# Minibinder design review: an archaeal rhodanese-related sulfurtransferase

Target sulfurtransferase: MDGEISPEDVEASLESEDRPRIIDIRSPGAFAQGHIPGSENVPFGDLPDRIEEFADAEHIVTVCPHGKASVQAARLIGSYEGTADATVKSMIGGLEAWEGELVTDGEAPESPF

Starting binder: SPEEEANYQAIKIFFEMAFATVKDKEEMAKRVLARLKKNGIHSESLIRMVKMAKEKTKSDDPKEFMNNFAEIFDEEEAPAEAQ

This is the structural model for those sequences.
Amino acid sequence: MDGEISPEDVEASLESEDRPRIIDIRSPGAFAQGHIPGSENVPFGDLPDRIEEFADAEHIVTVCPHGKASVQAARLIGSYEGTADATVKSMIGGLEAWEGELVTDGEAPESPF
Amino acid sequence: SPEEEANYQAIKIFFEMAFATVKDKEEMAKRVLARLKKNGIHSESLIRMVKMAKEKTKSDDPKEFMNNFAEIFDEEEAPAEAQ
Repeated sequence: MDGEISPEDVEASLESEDRPRIIDIRSPGAFAQGHIPGSENVPFGDLPDRIEEFADAEHIVTVCPHGKASVQAARLIGSYEGTADATVKSMIGGLEAWEGELVTDGEAPESPF
Repeated sequence: SPEEEANYQAIKIFFEMAFATVKDKEEMAKRVLARLKKNGIHSESLIRMVKMAKEKTKSDDPKEFMNNFAEIFDEEEAPAEAQ
């Protein structure tokens, strides 16, 4: 894990040519109810089976509701040999601290995960 | 910190369990708790969160158990003032 990144810096990165892959570890239902534009949904429990999808990534940011579980996800991704050269960060404060645009595509679940 | 390392070791145990065959959520919880004890991790909060994840999990799917643990962990580790 290469540290943490503020929501403000993540939002600024969305307009950058070097935008990170934003990995949302919440449930598909929570993701559908609002997610950072261009982010990908990889629920935490799917990480072992899907870790190889990140092998070519240069910059990864993990997100969750409060920014605590996403720290652990970032450490796991950064420990995988196939992604060892990637920069992997966790967004501080999670989606609860996000003030930018959110994309929605369904009805809200009761859980923020 | 020692707490941060204990949290990471708990998450690694869940990750390793995803590659092993377990028969049900009771065995999943038992293996996680035993592995925490074997690694000298005696955090009452981690033990409680594993038990809460088991109770919240409705199936025998280890992914559901892992997802529930991550949700509980994220909420329990969040600052109280974030409410």

Every structure and binding effect described here is a computational prediction, not a measurement.

## Binder helices 1 and 4

The first mutant carried Y8D in binder helix 1, where the tyrosine had rested against target R75 and L76. When it was introduced into the starting design, predicted binding weakened. D8 formed a salt bridge with target R75, but binder E5 lost its own bridge to that arginine and binder I11 lost target L76. The new charge pair probably could not replace the ring's packing.

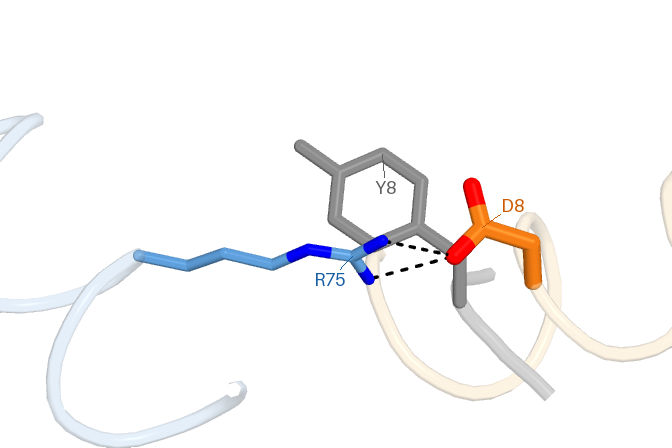
Y8D near target R75, with the old binder laid onto the new pose, the old side chain gray, the new one orange and the target residue blue. The close-ups each come from a single predicted structure, whose polar contacts are dashed; the discussion ignores those that don't recur across predictions.

D74N altered a helix 4 aspartate that touched target C64, H66, A69 and F113 and hydrogen-bonded to the target backbone from H66 to A69. With this substitution, the complex was predicted to be far less stable. The mutant could not be placed reliably on the target. Backbone NH groups in a loop can cradle an anion, so the loss of charge was a plausible cause.

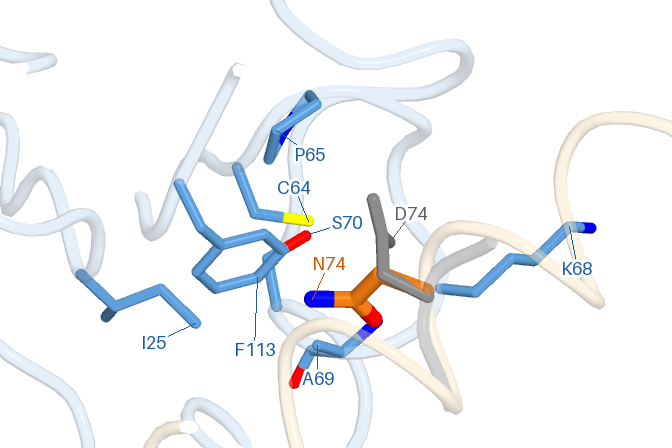
D74N laid onto the earlier design's pose, with target residues including C64, K68 and A69.

E71P replaced a helix 4 glutamate lying against target F113. Computed binding trailed far behind that of the starting design. P71 made no lasting contact, and binder K63 lost its salt bridge to target D46 while settling against D49. Proline lacks a backbone NH and may have distorted the helix.

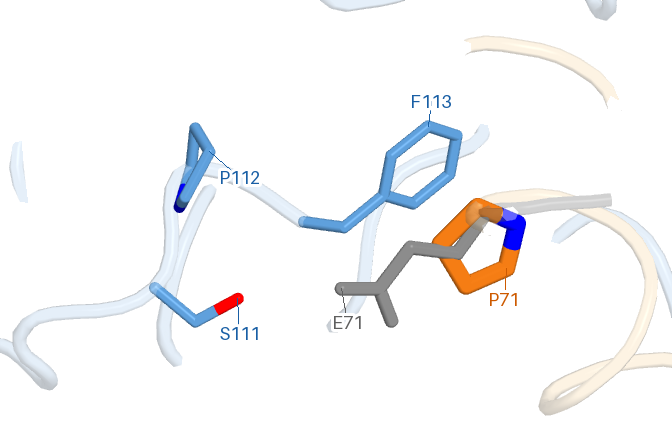
E71P beside target S111, P112 and F113.

E71S put serine at the same position facing target F113. It seemed not to matter for predicted binding. Serine also gave up that contact, while binder Y8 gained a hydrogen bond to target S79. This suggested that the contact was dispensable and that proline's cost came from the backbone.

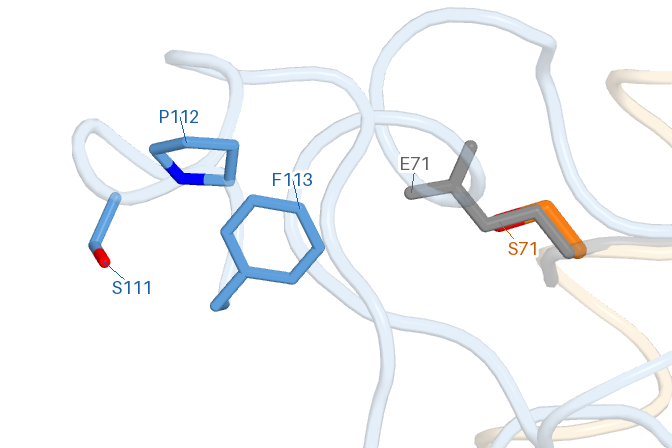
E71S beside target S111, P112 and F113.

D74Y placed an aromatic ring where aspartate had bonded to the target's H66–A69 backbone. The mutant showed a large loss of predicted affinity. No dependable binding arrangement emerged, probably because tyrosine is both uncharged and bulky.

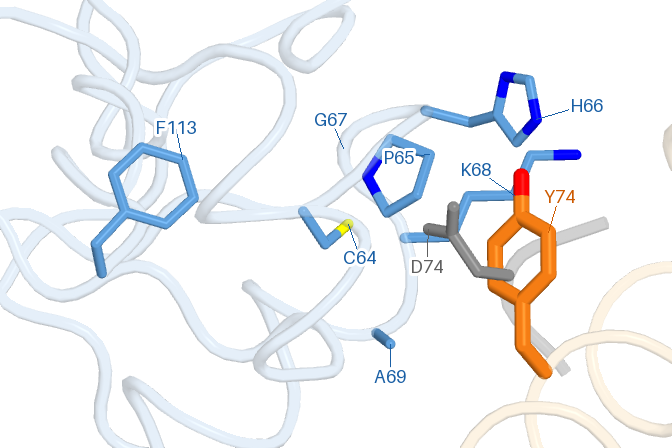
D74Y with target C64 through A69 and F113.

M66Y changed a helix 4 methionine that covered target F44, G45 and P48. Introducing it weakened modelled binding. Y66 touched only G45, suggesting that a rigid ring followed this surface less well than a flexible chain.

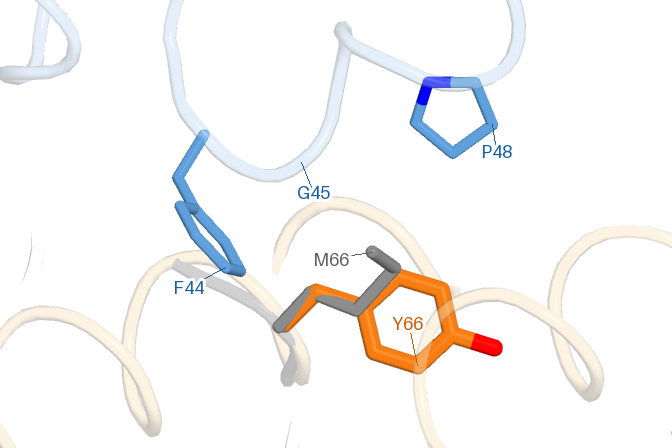
M66Y with target F44, G45 and P48.

Y8E and N67M came together, replacing the tyrosine against target R75 and L76 and a helix 4 asparagine hydrogen-bonded to the backbone of target F44 and G45. The resulting complex was expected to be less stable, leaving the start as the best design so far. E8 paired with target R75, which binder E5 again lost. M67 touched target R26, S27, P43, F44 and F113 but lacked the backbone bonds. Either substitution could have been responsible.

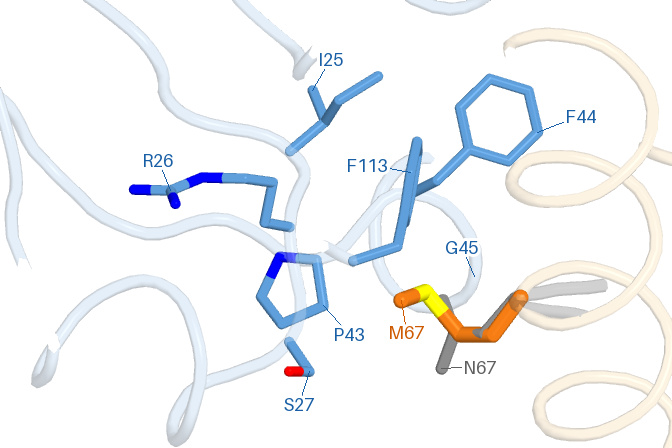
N67M among target residues including R26, P43, F44 and G45.

## Helix 1 along target L76 and P48

I11L changed a residue touching target F44, Q72 and L76, and came with D24T, at a binder loop position without lasting target contact. Predicted binding surpassed that of the best design so far, and both were carried forward. L11 kept F44 and Q72, binder K12 now met target L76, and T24 remained out of contact. Leucine may have suited the helix better, but its effect was not separated from that of D24T.

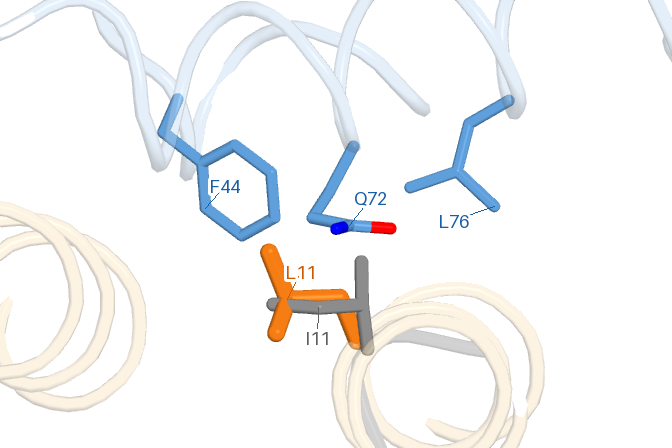
I11L with target F44, Q72 and L76.

K12D replaced the lysine that now leaned on target L76. It seemed to hurt predicted binding. D12 had no stable partner, and binder E5 and Y8 lost their hold around target R75, although binder L11 reached R75 and binder F14 reached target F44 and Q72. Aspartate lacks lysine's long aliphatic stem, and the helix may have shifted as a result.

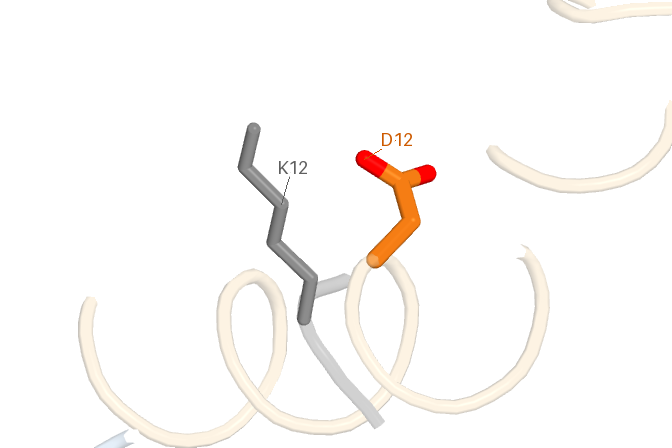
K12D with the old binder laid onto the new pose and no target residue near enough to draw.

F19K replaced a phenylalanine whose only partner was target P48. This mutant gained predicted affinity and became the best design so far. K19 lay against target P48 and Y80, hydrogen-bonding to Y80 and to the P48 backbone. Binder F15 also reached target Y80, and binder Y8 bonded to target S79. Lysine probably kept the nonpolar contact through its stem while adding a donor at its tip.

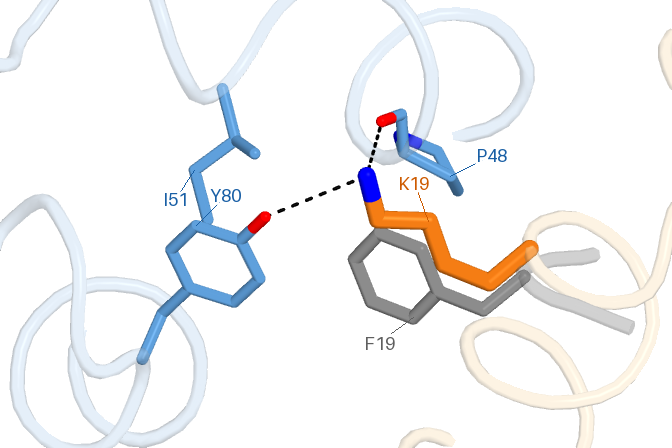
F19K with target P48, I51 and Y80.

## Across the face, from target F44 to Q72

E4D shortened a helix 1 side chain hydrogen-bonded to target Q72, while A78D charged a helix 4 position against target H66. When both were introduced, computed binding was essentially unchanged, and neither was kept. D4 only grazed target Q72 and R75, and D78 had no regular partner. Binder D74 lost its bond to target G67, and target K68 exchanged contact with binder E77 for a backbone hydrogen bond involving binder E76. These changes may have been minor or may have offset each other.

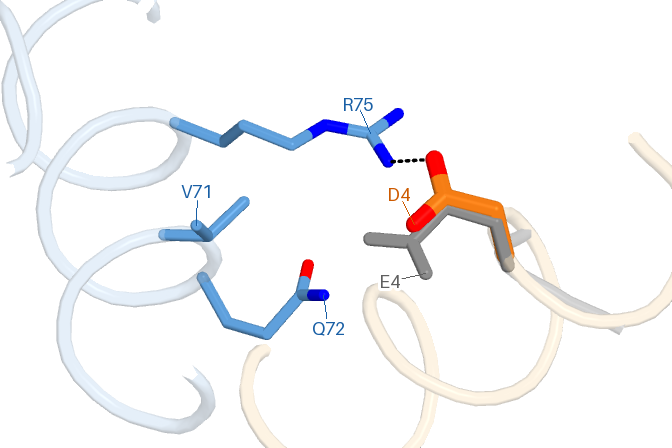
E4D with target V71, Q72 and R75.

F15Y added a hydroxyl to a ring nestled among target L47, P48, I51, L76 and Y80, and A70D replaced an alanine against target F44. With the pair, the modelled complex was much less stable. Y15 retained only P48 and L76, D70 still met F44, and binder K19 lost target Y80. Polar groups on nonpolar surfaces were the likely problem, though the share of each was unknown.

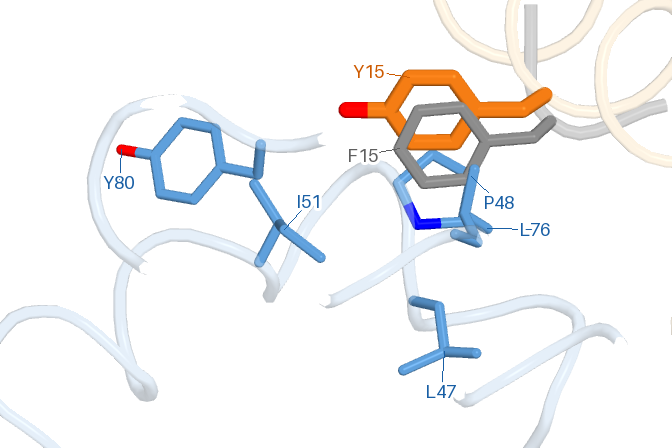
F15Y among target L47, P48, I51, L76 and Y80.

N7Y, at a position that only brushed target Q72, was combined with D74W, at the aspartate holding the target's H66–A69 backbone. Predicted binding fell far short of that of the best design so far. Y7 found no lasting contact, and W74 touched target I25 and A69 without the backbone bonds. The earlier single mutants made the loss of aspartate the likelier cause.

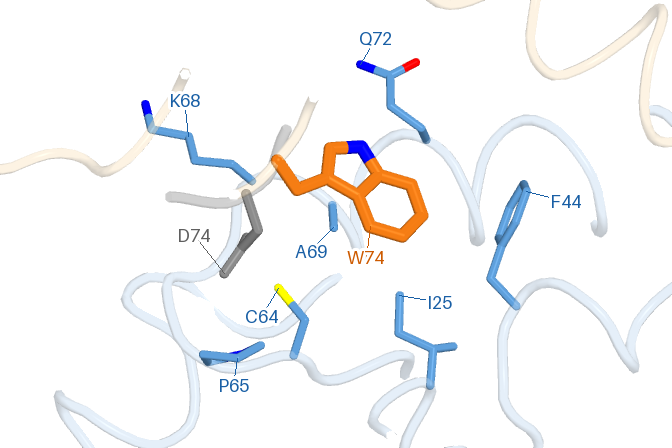
D74W with target residues including I25, C64 and A69.

## The target's F44–D49 stretch

K63Y replaced a helix 4 lysine that touched target G45 and formed salt bridges with D46 and D49. It appeared to harm computed binding. Y63 offered only a hydrogen bond to D49, and helix 1 lost its hydrogen bonds to target S79 and Y80. This acidic patch probably favored a positive charge.

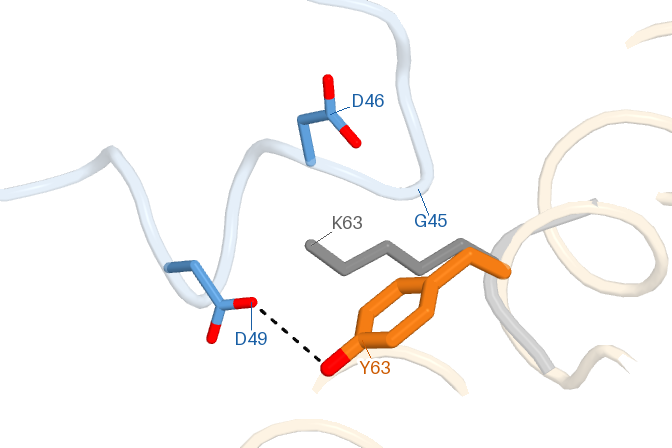
K63Y with target G45, D46 and D49.

M66Y returned alongside N67Q, changing the methionine over target F44, G45 and P48 and the asparagine bonded to the F44 and G45 backbone. The result was a large drop in predicted affinity. Both positions kept those partners and Q67 added target I25 and P43, so the local contacts did not explain it. Binder F15 and K19 lost target Y80, hinting that the larger side chains had displaced helix 1.

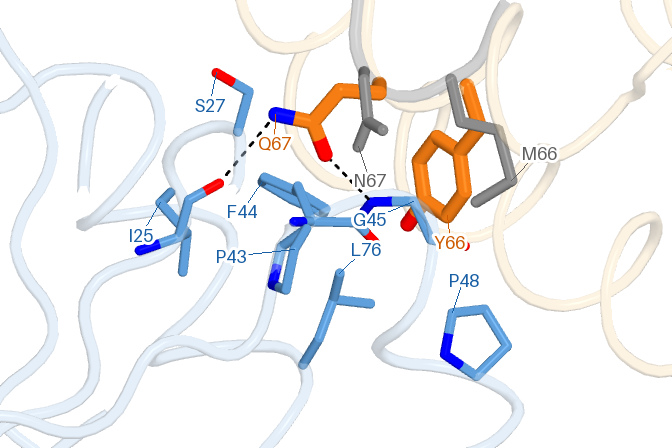
N67Q and M66Y with target residues including I25, F44, G45 and P48.

A18S added a hydroxyl to a helix 1 alanine seated on target P48. Its introduction weakened predicted binding. S18 scarcely reached the proline, binder K19 lost it, and binder F15 lost target I51. Serine's polarity or lower helix preference may have loosened this patch.

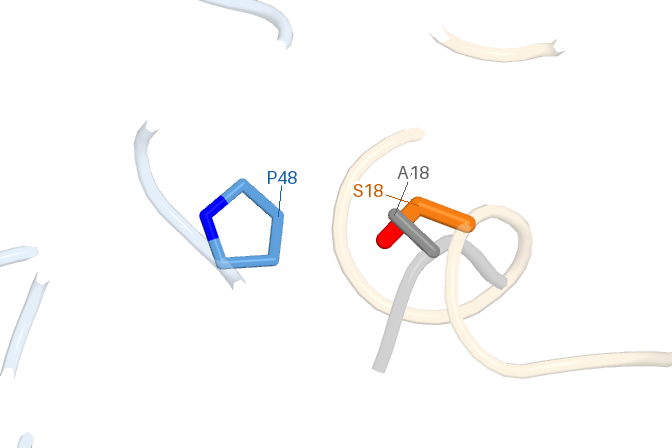
A18S beside target P48.

A18I enlarged that alanine on target P48, while K19M removed the amine bonding to the P48 backbone and target Y80. The complex carrying both was predicted to be far less stable. I18 still touched P48, but M19 merely skimmed it, and binder F15 lost target I51 and Y80. Crowding, lost hydrogen bonds or both could have accounted for this.

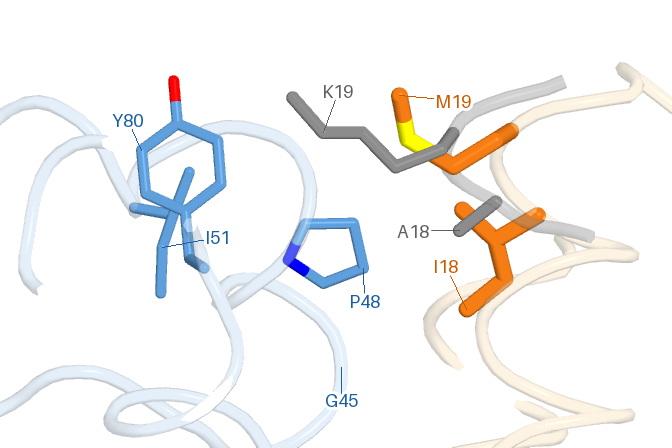
K19M and A18I with target G45, P48, I51 and Y80.

## Helix 4 beside target K68

P79L replaced a helix 4 proline in marginal contact with target K68. Modelled binding exceeded that of the best design so far, and the substitution was kept. L79 made no persistent contact, but binder E81 now lay against target K68 and formed a salt bridge with it, while binder D74 lost target C64. The benefit was probably indirect, with a more regular helix positioning E81.

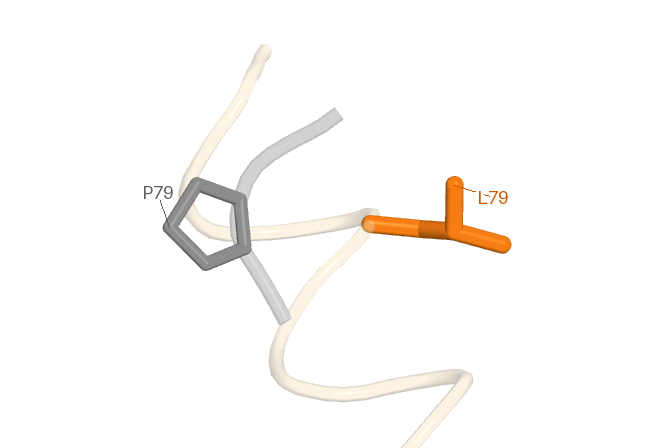
P79L with the old binder laid onto the new pose and no target residue near enough to draw.

## The whole interface

The best design overall carried I11L, F19K, D24T and P79L. Its predicted binding was far better than that of the start, and its interface was modelled with confidence.

Final binder: SPEEEANYQALKIFFEMAKATVKTKEEMAKRVLARLKKNGIHSESLIRMVKMAKEKTKSDDPKEFMNNFAEIFDEEEALAEAQ

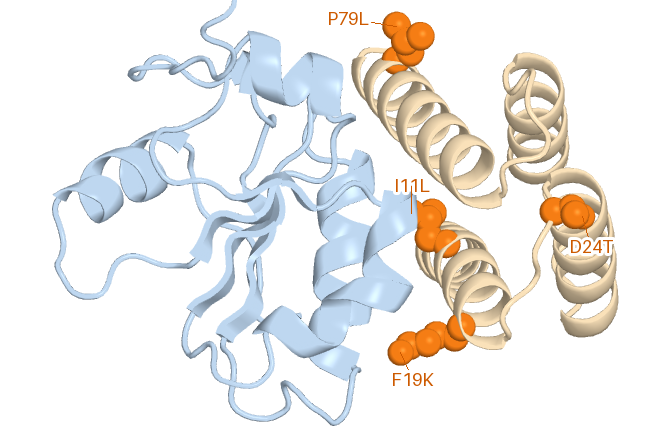
The final complex, with the target pale blue, the binder pale orange and side chains that differ from the start as orange spheres.

On binder helix 4, the predictions favored aspartate at 74 for the target's H66–A69 backbone, and every mutant that replaced it fared far worse. They also favored a positive K63 facing target D46 and D49, and a flexible M66 over target F44, G45 and P48. Support for binder N67 as a backbone partner and a small A70 against target F44 came only from paired substitutions. Binder position 71 tolerated serine, but proline was disfavored there and at 79.

On helix 1, they favored an aromatic Y8 and a long K12 against target L76, a small nonpolar A18 on target P48, and K19 for both packing and hydrogen bonding near target P48 and Y80. Nonpolar L11 and F15 completed the binder's face, again on paired evidence. The predictions argued against acids at binder positions 8 and 12, added polarity at 15 and 18, and extra bulk at 66 and 67, even where a larger side chain touched more of the target.